The binder covered a mostly helical face of its target, together with the loops that edge it. The target was the DNA polymerase III gamma subunit domain-containing protein from Candidatus Nealsonbacteria bacterium CG23_combo_of_CG06-09_8_20_14_all_36_125, and the chain modelled may be only one domain of it. The binder was an antibody Fv, a heavy and a light variable domain. No binding was measured here: every structure and every effect described below was computed.

Target sequence: MELVSKFCDFLCQKKASEAINFLNEITEKGSDLQEFAKILINYLRQALILRLSGLSAKEAENPLITGLTKEEFQKLEKQAFAFTEGELRNILNLFLEAENKMKYSPIPQLPLELAIIESCGIT

Starting binder: VH: EVHLLESGGNLVQPGGSLRLSCAASGFTFSKYFMSWVRQAPGKGLEWVSGVNRDGSNTDYADAVKGRFTITRDNSKNTLYLQMNSLRAEDTAIYYCAKGLESNKPSALDSWGQGTLVTVSS VL: DIQMTQSPSSLSASVGDRVTITCQASQDFGNPVAWYQQKPGKAPELRIYDNNKLHTGVPSRFSGSGSGTDFTFTISSLQPEDIATYYCQQGRGYTSTFGPGTKVDIK

Co-folded model of the target and the binder:
Amino acid sequence: MELVSKFCDFLCQKKASEAINFLNEITEKGSDLQEFAKILINYLRQALILRLSGLSAKEAENPLITGLTKEEFQKLEKQAFAFTEGELRNILNLFLEAENKMKYSPIPQLPLELAIIESCGIT
Amino acid sequence: EVHLLESGGNLVQPGGSLRLSCAASGFTFSKYFMSWVRQAPGKGLEWVSGVNRDGSNTDYADAVKGRFTITRDNSKNTLYLQMNSLRAEDTAIYYCAKGLESNKPSALDSWGQGTLVTVSS
Amino acid sequence: DIQMTQSPSSLSASVGDRVTITCQASQDFGNPVAWYQQKPGKAPELRIYDNNKLHTGVPSRFSGSGSGTDFTFTISSLQPEDIATYYCQQGRGYTSTFGPGTKVDIK
Repeated sequence: MELVSKFCDFLCQKKASEAINFLNEITEKGSDLQEFAKILINYLRQALILRLSGLSAKEAENPLITGLTKEEFQKLEKQAFAFTEGELRNILNLFLEAENKMKYSPIPQLPLELAIIESCGIT
Repeated sequence: EVHLLESGGNLVQPGGSLRLSCAASGFTFSKYFMSWVRQAPGKGLEWVSGVNRDGSNTDYADAVKGRFTITRDNSKNTLYLQMNSLRAEDTAIYYCAKGLESNKPSALDSWGQGTLVTVSS
Repeated sequence: DIQMTQSPSSLSASVGDRVTITCQASQDFGNPVAWYQQKPGKAPELRIYDNNKLHTGVPSRFSGSGSGTDFTFTISSLQPEDIATYYCQQGRGYTSTFGPGTKVDIK
């Protein structure tokens, strides 16, 4: 969870190079990139649910947002509102496609790297 | 219809503490993001802190982080700012402000008249 | 963190003049800008939100435009009651940053 949350900070800040370097660092430390991608997708899904649910989601326990400490939930909420609504939906789709392509890629990290570049809208 | 009234501004010595209050009426207070914004004499606007609708999440400007605490009491329609370890540069008019959109951070569509805090020896 | 600049820092114009104030964000995060009017001795008032939307009750002589890092606030025909300092503001998540302000006076 902490790794995915920190990675999401780089996406929020549109820091593509830092996000790519972060992937390389966690891979060098032995992290499973497919597991990371699945956790990231769920994290982004939770952010989208917060964005779409509005008032009722924040006042009621949301069954789709589980397994977070109070501090983790607070950070997720701040990140969800740092993105625009359309941007968050687009980013989630990019990482869904990247995760699917990882099983066919001769370079396992490449689909994630391309998703990062497109998420950050290199401009 | 929307009315925000700040109170609690006073003259305090450096290192002192002060608690500001903002009484809200004319809207469903518990549905809106609330902020404190300050303005030093002759200077521009500076955002200080914000709080979500149920008080479960907050954020602060770097200059006040660790010294100021924003809270809200939705049963009393009141926003608070606890200010500790006050410094001369905290001298300002402090405004209470309401977010335009319910349930999320947004532009500040309603402001109080402000309460003056002076930090001086 | 977003840093906002504004140009000019002050201006004087005649009644009926078109007045243009610009605001620049340090980075393009895609977040919208709001504009506030603060008359002497008064609290600020929202005029424009989401880059170009008039807040309720705001006269149509006020308008906003821009995207990316460059944003513009325009008064199409300056009136005596428009003497004020104008601030741009961009929010990101729970945080907010105001520009330094532009003082508008009548000649």

Binder residues carry the prefix H: or L: and are numbered sequentially along each chain, not by an antibody scheme. Residues without a prefix belong to the target.

The covered face drew on helix residues C12, Q13, Q74, E77, K78, F81, A82 and E87, and on loop residues K14, K58, E59, A60 and T84. It was a mixed surface: F81 offered an aromatic patch, while E77, K78, K58 and E59 brought charge of both signs. In the starting model, CDR-H2 did much of the polar work. H:N52 and H:N57 hydrogen-bonded to E77, H:N57 also reached the backbone of Q74, H:R53 formed a salt bridge with E59, and the backbones of H:S56 and H:T58 bonded to Q74 and K78. H:K104 and H:P105 in CDR-H3 lay against F81. From the light chain, L:F29 touched Q13, L:R92 bonded to the backbones of C12 and A82, and L:Y94 bonded to E77. This starting design was the first reference.

### Trial 1: L:Y94→G

The binder with L:Y94→G was predicted to underperform the reference by a wide margin, so the reference stayed. L:Y94 sat in CDR-L3, where its side chain hydrogen-bonded to E77. Glycine has no side chain with which to make that bond or cover the neighbouring surface. The model could not place the mutant reliably, so its new contacts were unknown. Loss of the aromatic, polar side chain was a plausible reason for the drop.

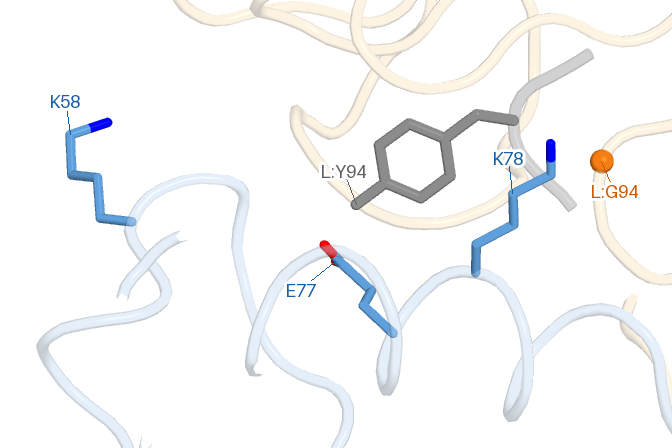
Close-up of L:Y94→G near K58, E77 and K78, with the old side chain in gray, the new residue in orange and the target's residues in blue. Throughout, dashed lines are the polar contacts of just the one model drawn; the description keeps to bonds found in a majority of the models.

### Trial 2: H:N103→F

Here was the call for H:N103→F: predicted binding was down, and sharply. The reference was kept. H:N103, in CDR-H3, had made only marginal contact with G54 and F81. Phenylalanine might have been expected to enjoy the company of F81, but no trustworthy placement came out of the model. One cautious inference is that the larger ring did not fit where the smaller asparagine had sat at the edge of the contact.

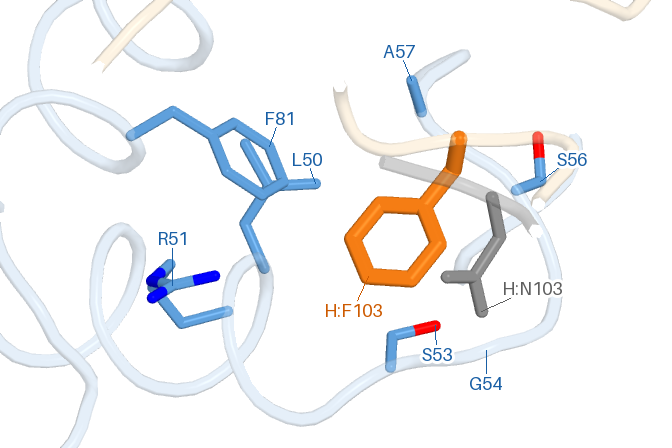
Close-up of H:N103→F near L50, R51, S53, G54, S56, A57 and F81.

### Trial 3: H:P105→I + L:G30→Y

With H:P105→I + L:G30→Y in place, the binder was predicted to hold the target much more loosely, and the reference did not change. H:P105 in CDR-H3 had rested against F81, while L:G30 in CDR-L1 had only grazed T84. The first replacement exchanged one nonpolar side chain for another; the second put a large aromatic where there had been no side chain. Neither residue could be positioned with confidence afterwards. Because the two were tested together, the loss cannot be assigned to either one.

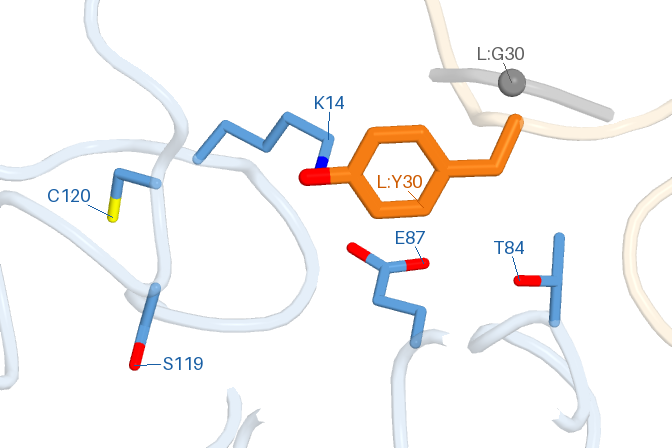
Close-up of L:G30→Y, laid onto the earlier design's pose, near K14, T84, E87, S119 and C120.

### Trial 4: H:R53→Y

Verdict on the H:R53→Y mutant: a badly impaired binder, by prediction. The reference was retained. H:R53, in CDR-H2, had lain against E59 and paired its positive charge with that residue's negative one. Tyrosine is uncharged, so it could not replace the salt bridge, and its ring is bulky and rigid. The model gave no dependable view of how the new residue sat. Poor accommodation of that ring is a possible explanation, but not one the contacts can confirm.

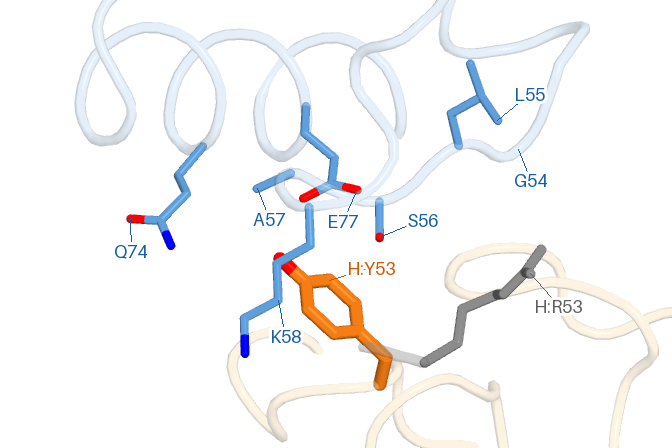
Close-up of H:R53→Y near G54, L55, S56, A57, K58, Q74 and E77.

### Trial 5: L:F29→M

Predicted change in binding for L:F29→M: essentially none. With no gain to carry forward, the reference remained as it was. L:F29, in CDR-L1, had packed against Q13. Methionine, also nonpolar but more flexible, covered both Q13 and K14. Elsewhere, H:R53 came to rest on G54, and the side chain of L:N31 gained a hydrogen bond to the backbone of A82. These extra contacts brought no predicted benefit. The simplest inference is that either nonpolar side chain served at this position.

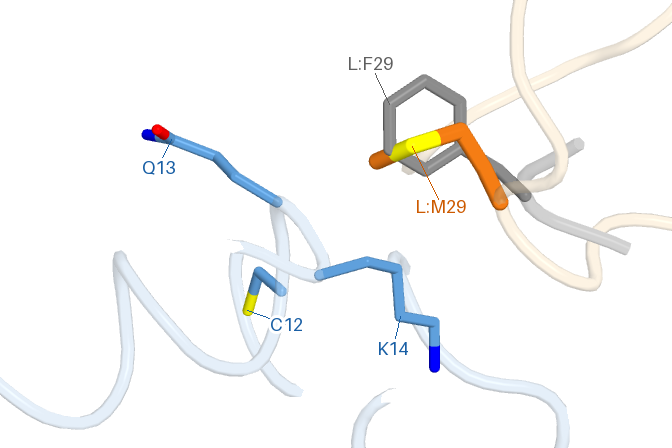
Close-up of L:F29→M near C12, Q13 and K14.

### Trial 6: H:N103→D + L:G30→N

H:N103→D + L:G30→N was predicted to weaken binding to the target greatly, and neither replacement was kept. Both positions lay at the margin: H:N103 barely met G54 and F81, and L:G30 barely met T84. The first replacement added a negative charge, the second a polar side chain. The mutant had no reliable pose, and the slight contacts of the original residues did not explain so large a loss. Nor could the pair be separated.

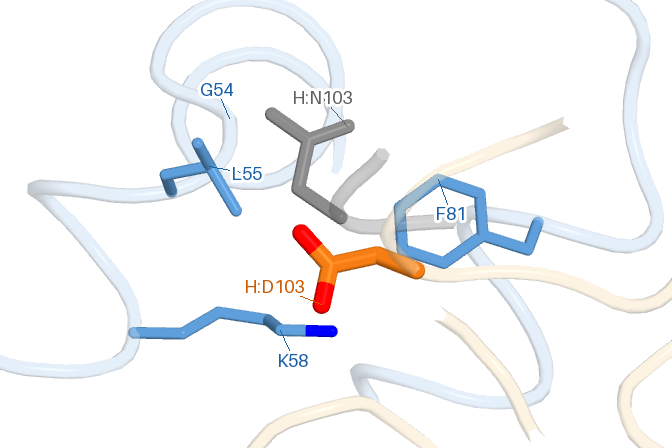
Close-up of H:N103→D, laid onto the earlier design's pose, near G54, L55, K58 and F81.

### Trial 7: H:N52→D

The mutant with H:N52→D was predicted to fall far short of the reference, which therefore stood. H:N52, in CDR-H2, had hydrogen-bonded to E77. Aspartate is almost the same size as asparagine but normally carries a negative charge, as E77 does. Repulsion between the two was a likely reason for the loss, although the model offered no confident arrangement of the changed side chain.

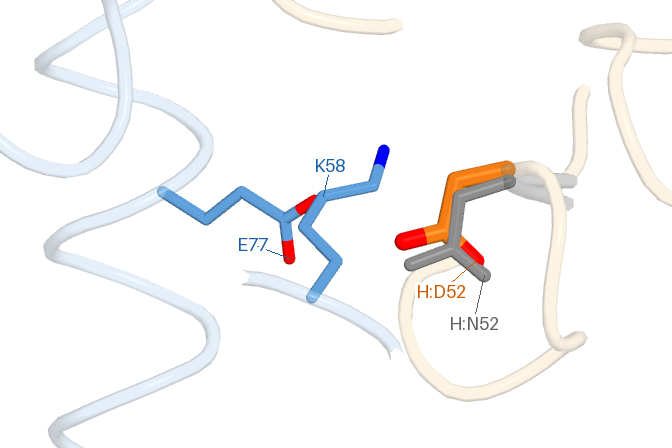
Close-up of H:N52→D, laid onto the earlier design's pose, near K58 and E77.

### Trial 8: H:R53→P

Here was the call for H:R53→P: predicted binding was up, a plain improvement. This mutant became the new reference. The replacement gave up the salt bridge between H:R53 and E59; in exchange, proline packed on L55. The side chain of L:N31 also gained a hydrogen bond to the backbone of A82. Proline is compact and nonpolar, which suited contact with leucine, and it is smaller than the tyrosine that fared so badly here in trial 4. That reading is an inference, but the result did suggest that the salt bridge was dispensable.

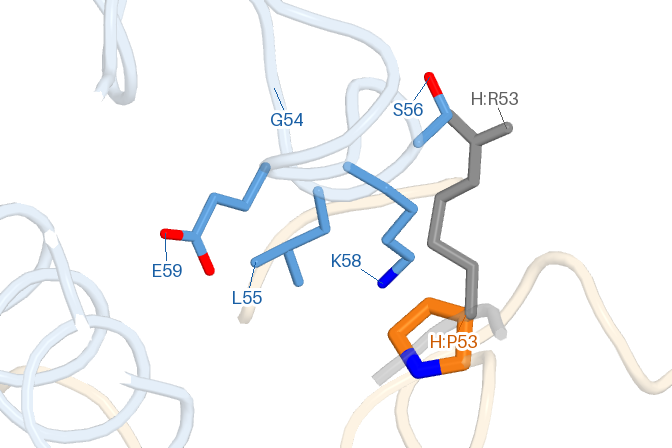
Close-up of H:R53→P near G54, L55, S56, K58 and E59.

### Trial 9: H:T58→W

With H:T58→W in place, the binder was predicted to grip the target far more loosely, and the reference from trial 8 was kept. H:T58, in CDR-H2, bonded to K78 through its own backbone, not its side chain. Tryptophan still has a backbone able to form such a bond, but its side chain is much larger. It may have crowded the loop out of position; with no reliable pose, this could not be checked.

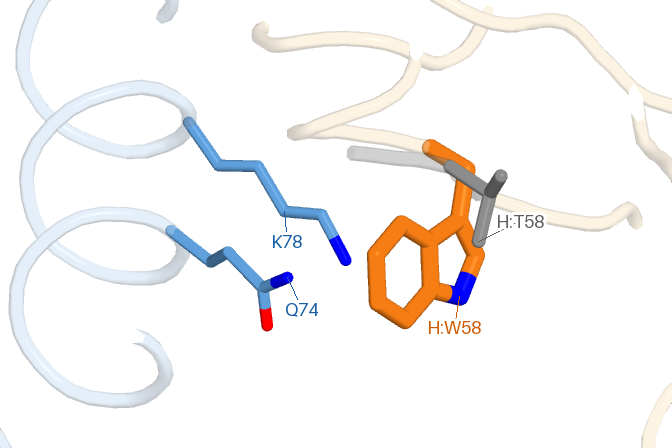
Close-up of H:T58→W, laid onto the earlier design's pose, near Q74 and K78.

### Trial 10: H:D54→R + L:Y94→F

Verdict on the H:D54→R + L:Y94→F mutant: an improved binder, by prediction, and plainly so. Both replacements were carried forward into a new reference. H:D54, in CDR-H2, had formed a salt bridge with K58; arginine there only skimmed K58, E59 and A60. L:Y94 had bonded to E77 and packed on K78; phenylalanine lost the hydrogen bond but packed on both residues.

Other contacts shifted too. L:R92 gained a hydrogen bond to the backbone of A82, while H:P53 lost its packing on L55 and L:N31 its bond to A82. This balance did not clearly explain the gain, and the two replacements were not tested apart. Beside trial 1, though, the result suggested that an aromatic ring at L:94 mattered more than tyrosine's hydroxyl.

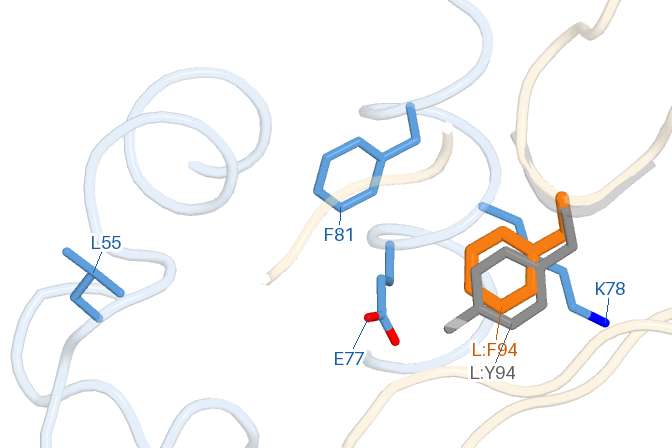
Close-up of L:Y94→F near L55, E77, K78 and F81.

### Trial 11: H:R54→Y + L:R92→Y

Predicted change in binding for H:R54→Y + L:R92→Y: a decrease, so the reference from trial 10 stayed. At H:54, tyrosine packed on K58, where arginine had made only glancing contact. At L:92, in CDR-L3, tyrosine packed on C12 and A82 but lost arginine's hydrogen bonds to their backbones. It also removed a positive charge close to K14. L:F94 gained contact with F81. The lost hydrogen bonds may have outweighed the added packing, but the paired test left this open.

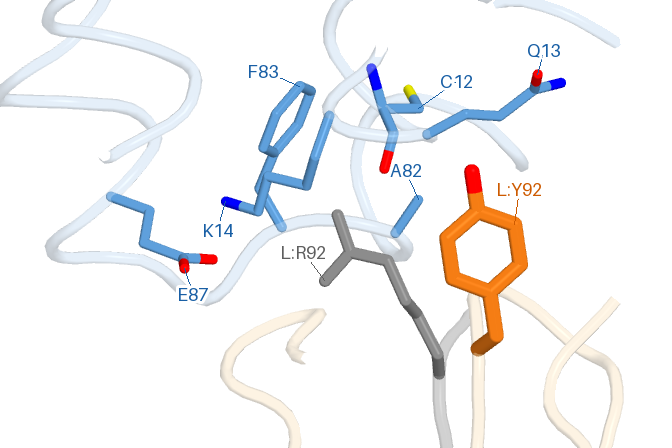
Close-up of L:R92→Y near C12, Q13, K14, A82, F83 and E87.

### Trial 12: L:N31→H

L:N31→H was predicted to leave binding to the target about unchanged, and the reference was not replaced. L:N31, in CDR-L1, had only brushed A82 and T84. Histidine hydrogen-bonded to the backbone of A82 and packed on F83 and T84. Meanwhile, L:R92 lost its own bond to the backbone of A82. The new bond may simply have stood in for the old one, leaving little net effect.

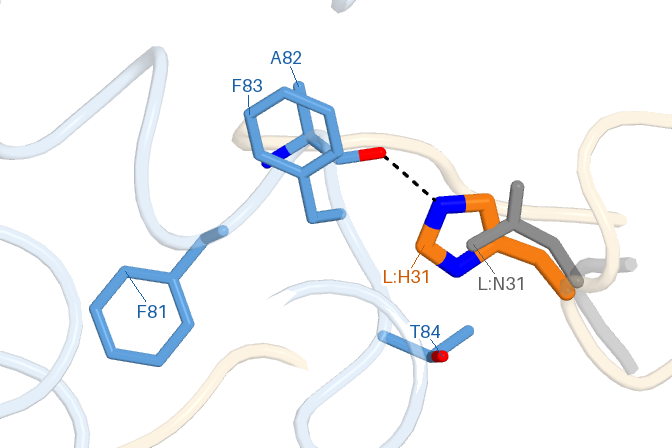
Close-up of L:N31→H near F81, A82, F83 and T84.

### Trial 13: H:K104→N + L:G93→F

The binder with H:K104→N + L:G93→F was predicted to do far worse than the reference, which held its place. H:K104 had packed on F81, whereas the shorter asparagine kept no steady contact with the target. L:G93 had shared a backbone-to-backbone hydrogen bond with F81; phenylalanine packed on K78 and F81 instead.

The whole pose shifted. H:F33 moved onto F81, but L:F29 left K14, L:R92 lost its bond to the backbone of C12, and L:F94 no longer packed on E77. A bulky ring in place of glycine could have forced such a shift, though the asparagine may have contributed.

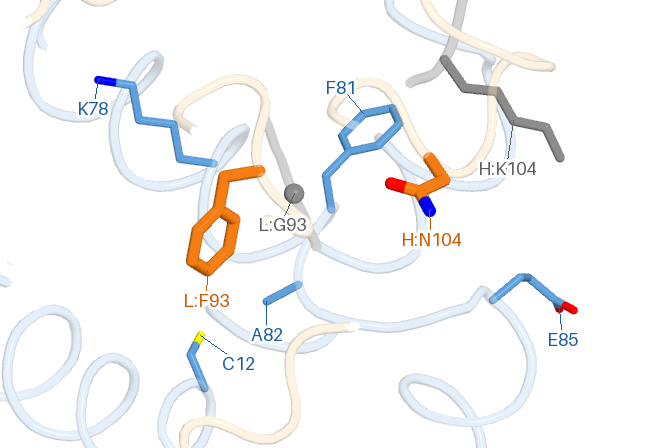
Close-up of H:K104→N + L:G93→F near C12, K78, F81, A82 and E85.

### Trial 14: H:R54→V + H:N57→H

Here was the call for H:R54→V + H:N57→H: predicted binding was down, again by a large margin, and the reference remained. H:R54 had only skimmed K58, E59 and A60. H:N57 was far more engaged: its side chain bonded to E77 and to the backbone of Q74, and it packed on Q74 and K78. Disturbing that network was the likelier source of the loss, but no confident pose was available, and the two replacements were not separated.

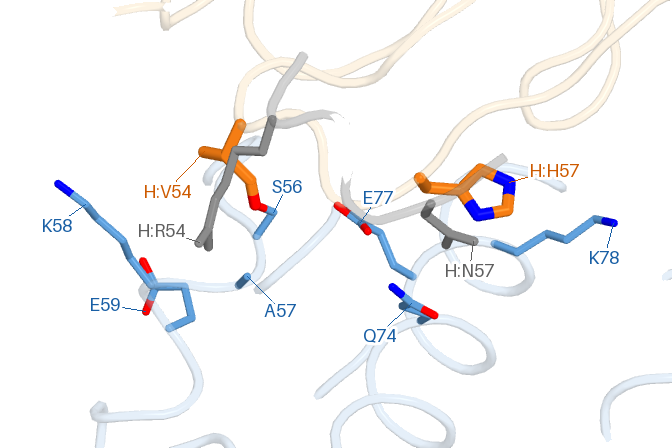
Close-up of H:R54→V + H:N57→H near S56, A57, K58, E59, Q74, E77 and K78.

### The final design

The overall best was the mutant from trial 10, which carried H:R53→P + H:D54→R + L:Y94→F. It was predicted to bind far better than the starting design, with moderate confidence in its modelled interface.

Final binder: VH: EVHLLESGGNLVQPGGSLRLSCAASGFTFSKYFMSWVRQAPGKGLEWVSGVNPRGSNTDYADAVKGRFTITRDNSKNTLYLQMNSLRAEDTAIYYCAKGLESNKPSALDSWGQGTLVTVSS VL: DIQMTQSPSSLSASVGDRVTITCQASQDFGNPVAWYQQKPGKAPELRIYDNNKLHTGVPSRFSGSGSGTDFTFTISSLQPEDIATYYCQQGRGFTSTFGPGTKVDIK

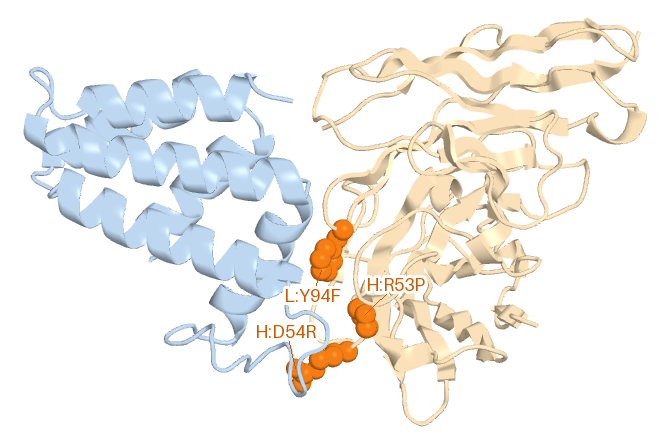
The whole final complex, with the target in pale blue, the binder in pale orange and the side chains that differ from the start as orange spheres.

### What this target wants from a binder

The predictions favored a polar, closely fitted CDR-H2 over Q74, E77 and K78. H:N52 needed a neutral side chain able to hydrogen-bond to E77; adding a negative charge there was costly. H:N57 appeared worth keeping, although its only replacement was tested alongside another. H:T58 worked through its backbone and did not tolerate tryptophan. At H:53, compact proline was favored over arginine, and tyrosine was strongly disfavored. Arginine at H:54 belonged to the best design, but its own contribution was never isolated.

Around F81, the predictions favored keeping H:K104 and H:P105, with the caution that both were changed only in pairs. Phenylalanine at nearby H:N103 was a clear loss.

On the light chain, L:94 wanted an aromatic ring against E77 and K78, and glycine failed there. L:29 accepted either phenylalanine or methionine, and L:31 either asparagine or histidine. Arginine at L:92, bonded to the backbones of C12 and A82, looked better than tyrosine, though that test was paired. Glycines L:30 and L:93 were best left alone: every mutant that replaced one was predicted to be much worse, always with a second change present.

The broad lesson was to avoid bulky side chains where the fit was already close, and to avoid placing negative charge beside E77.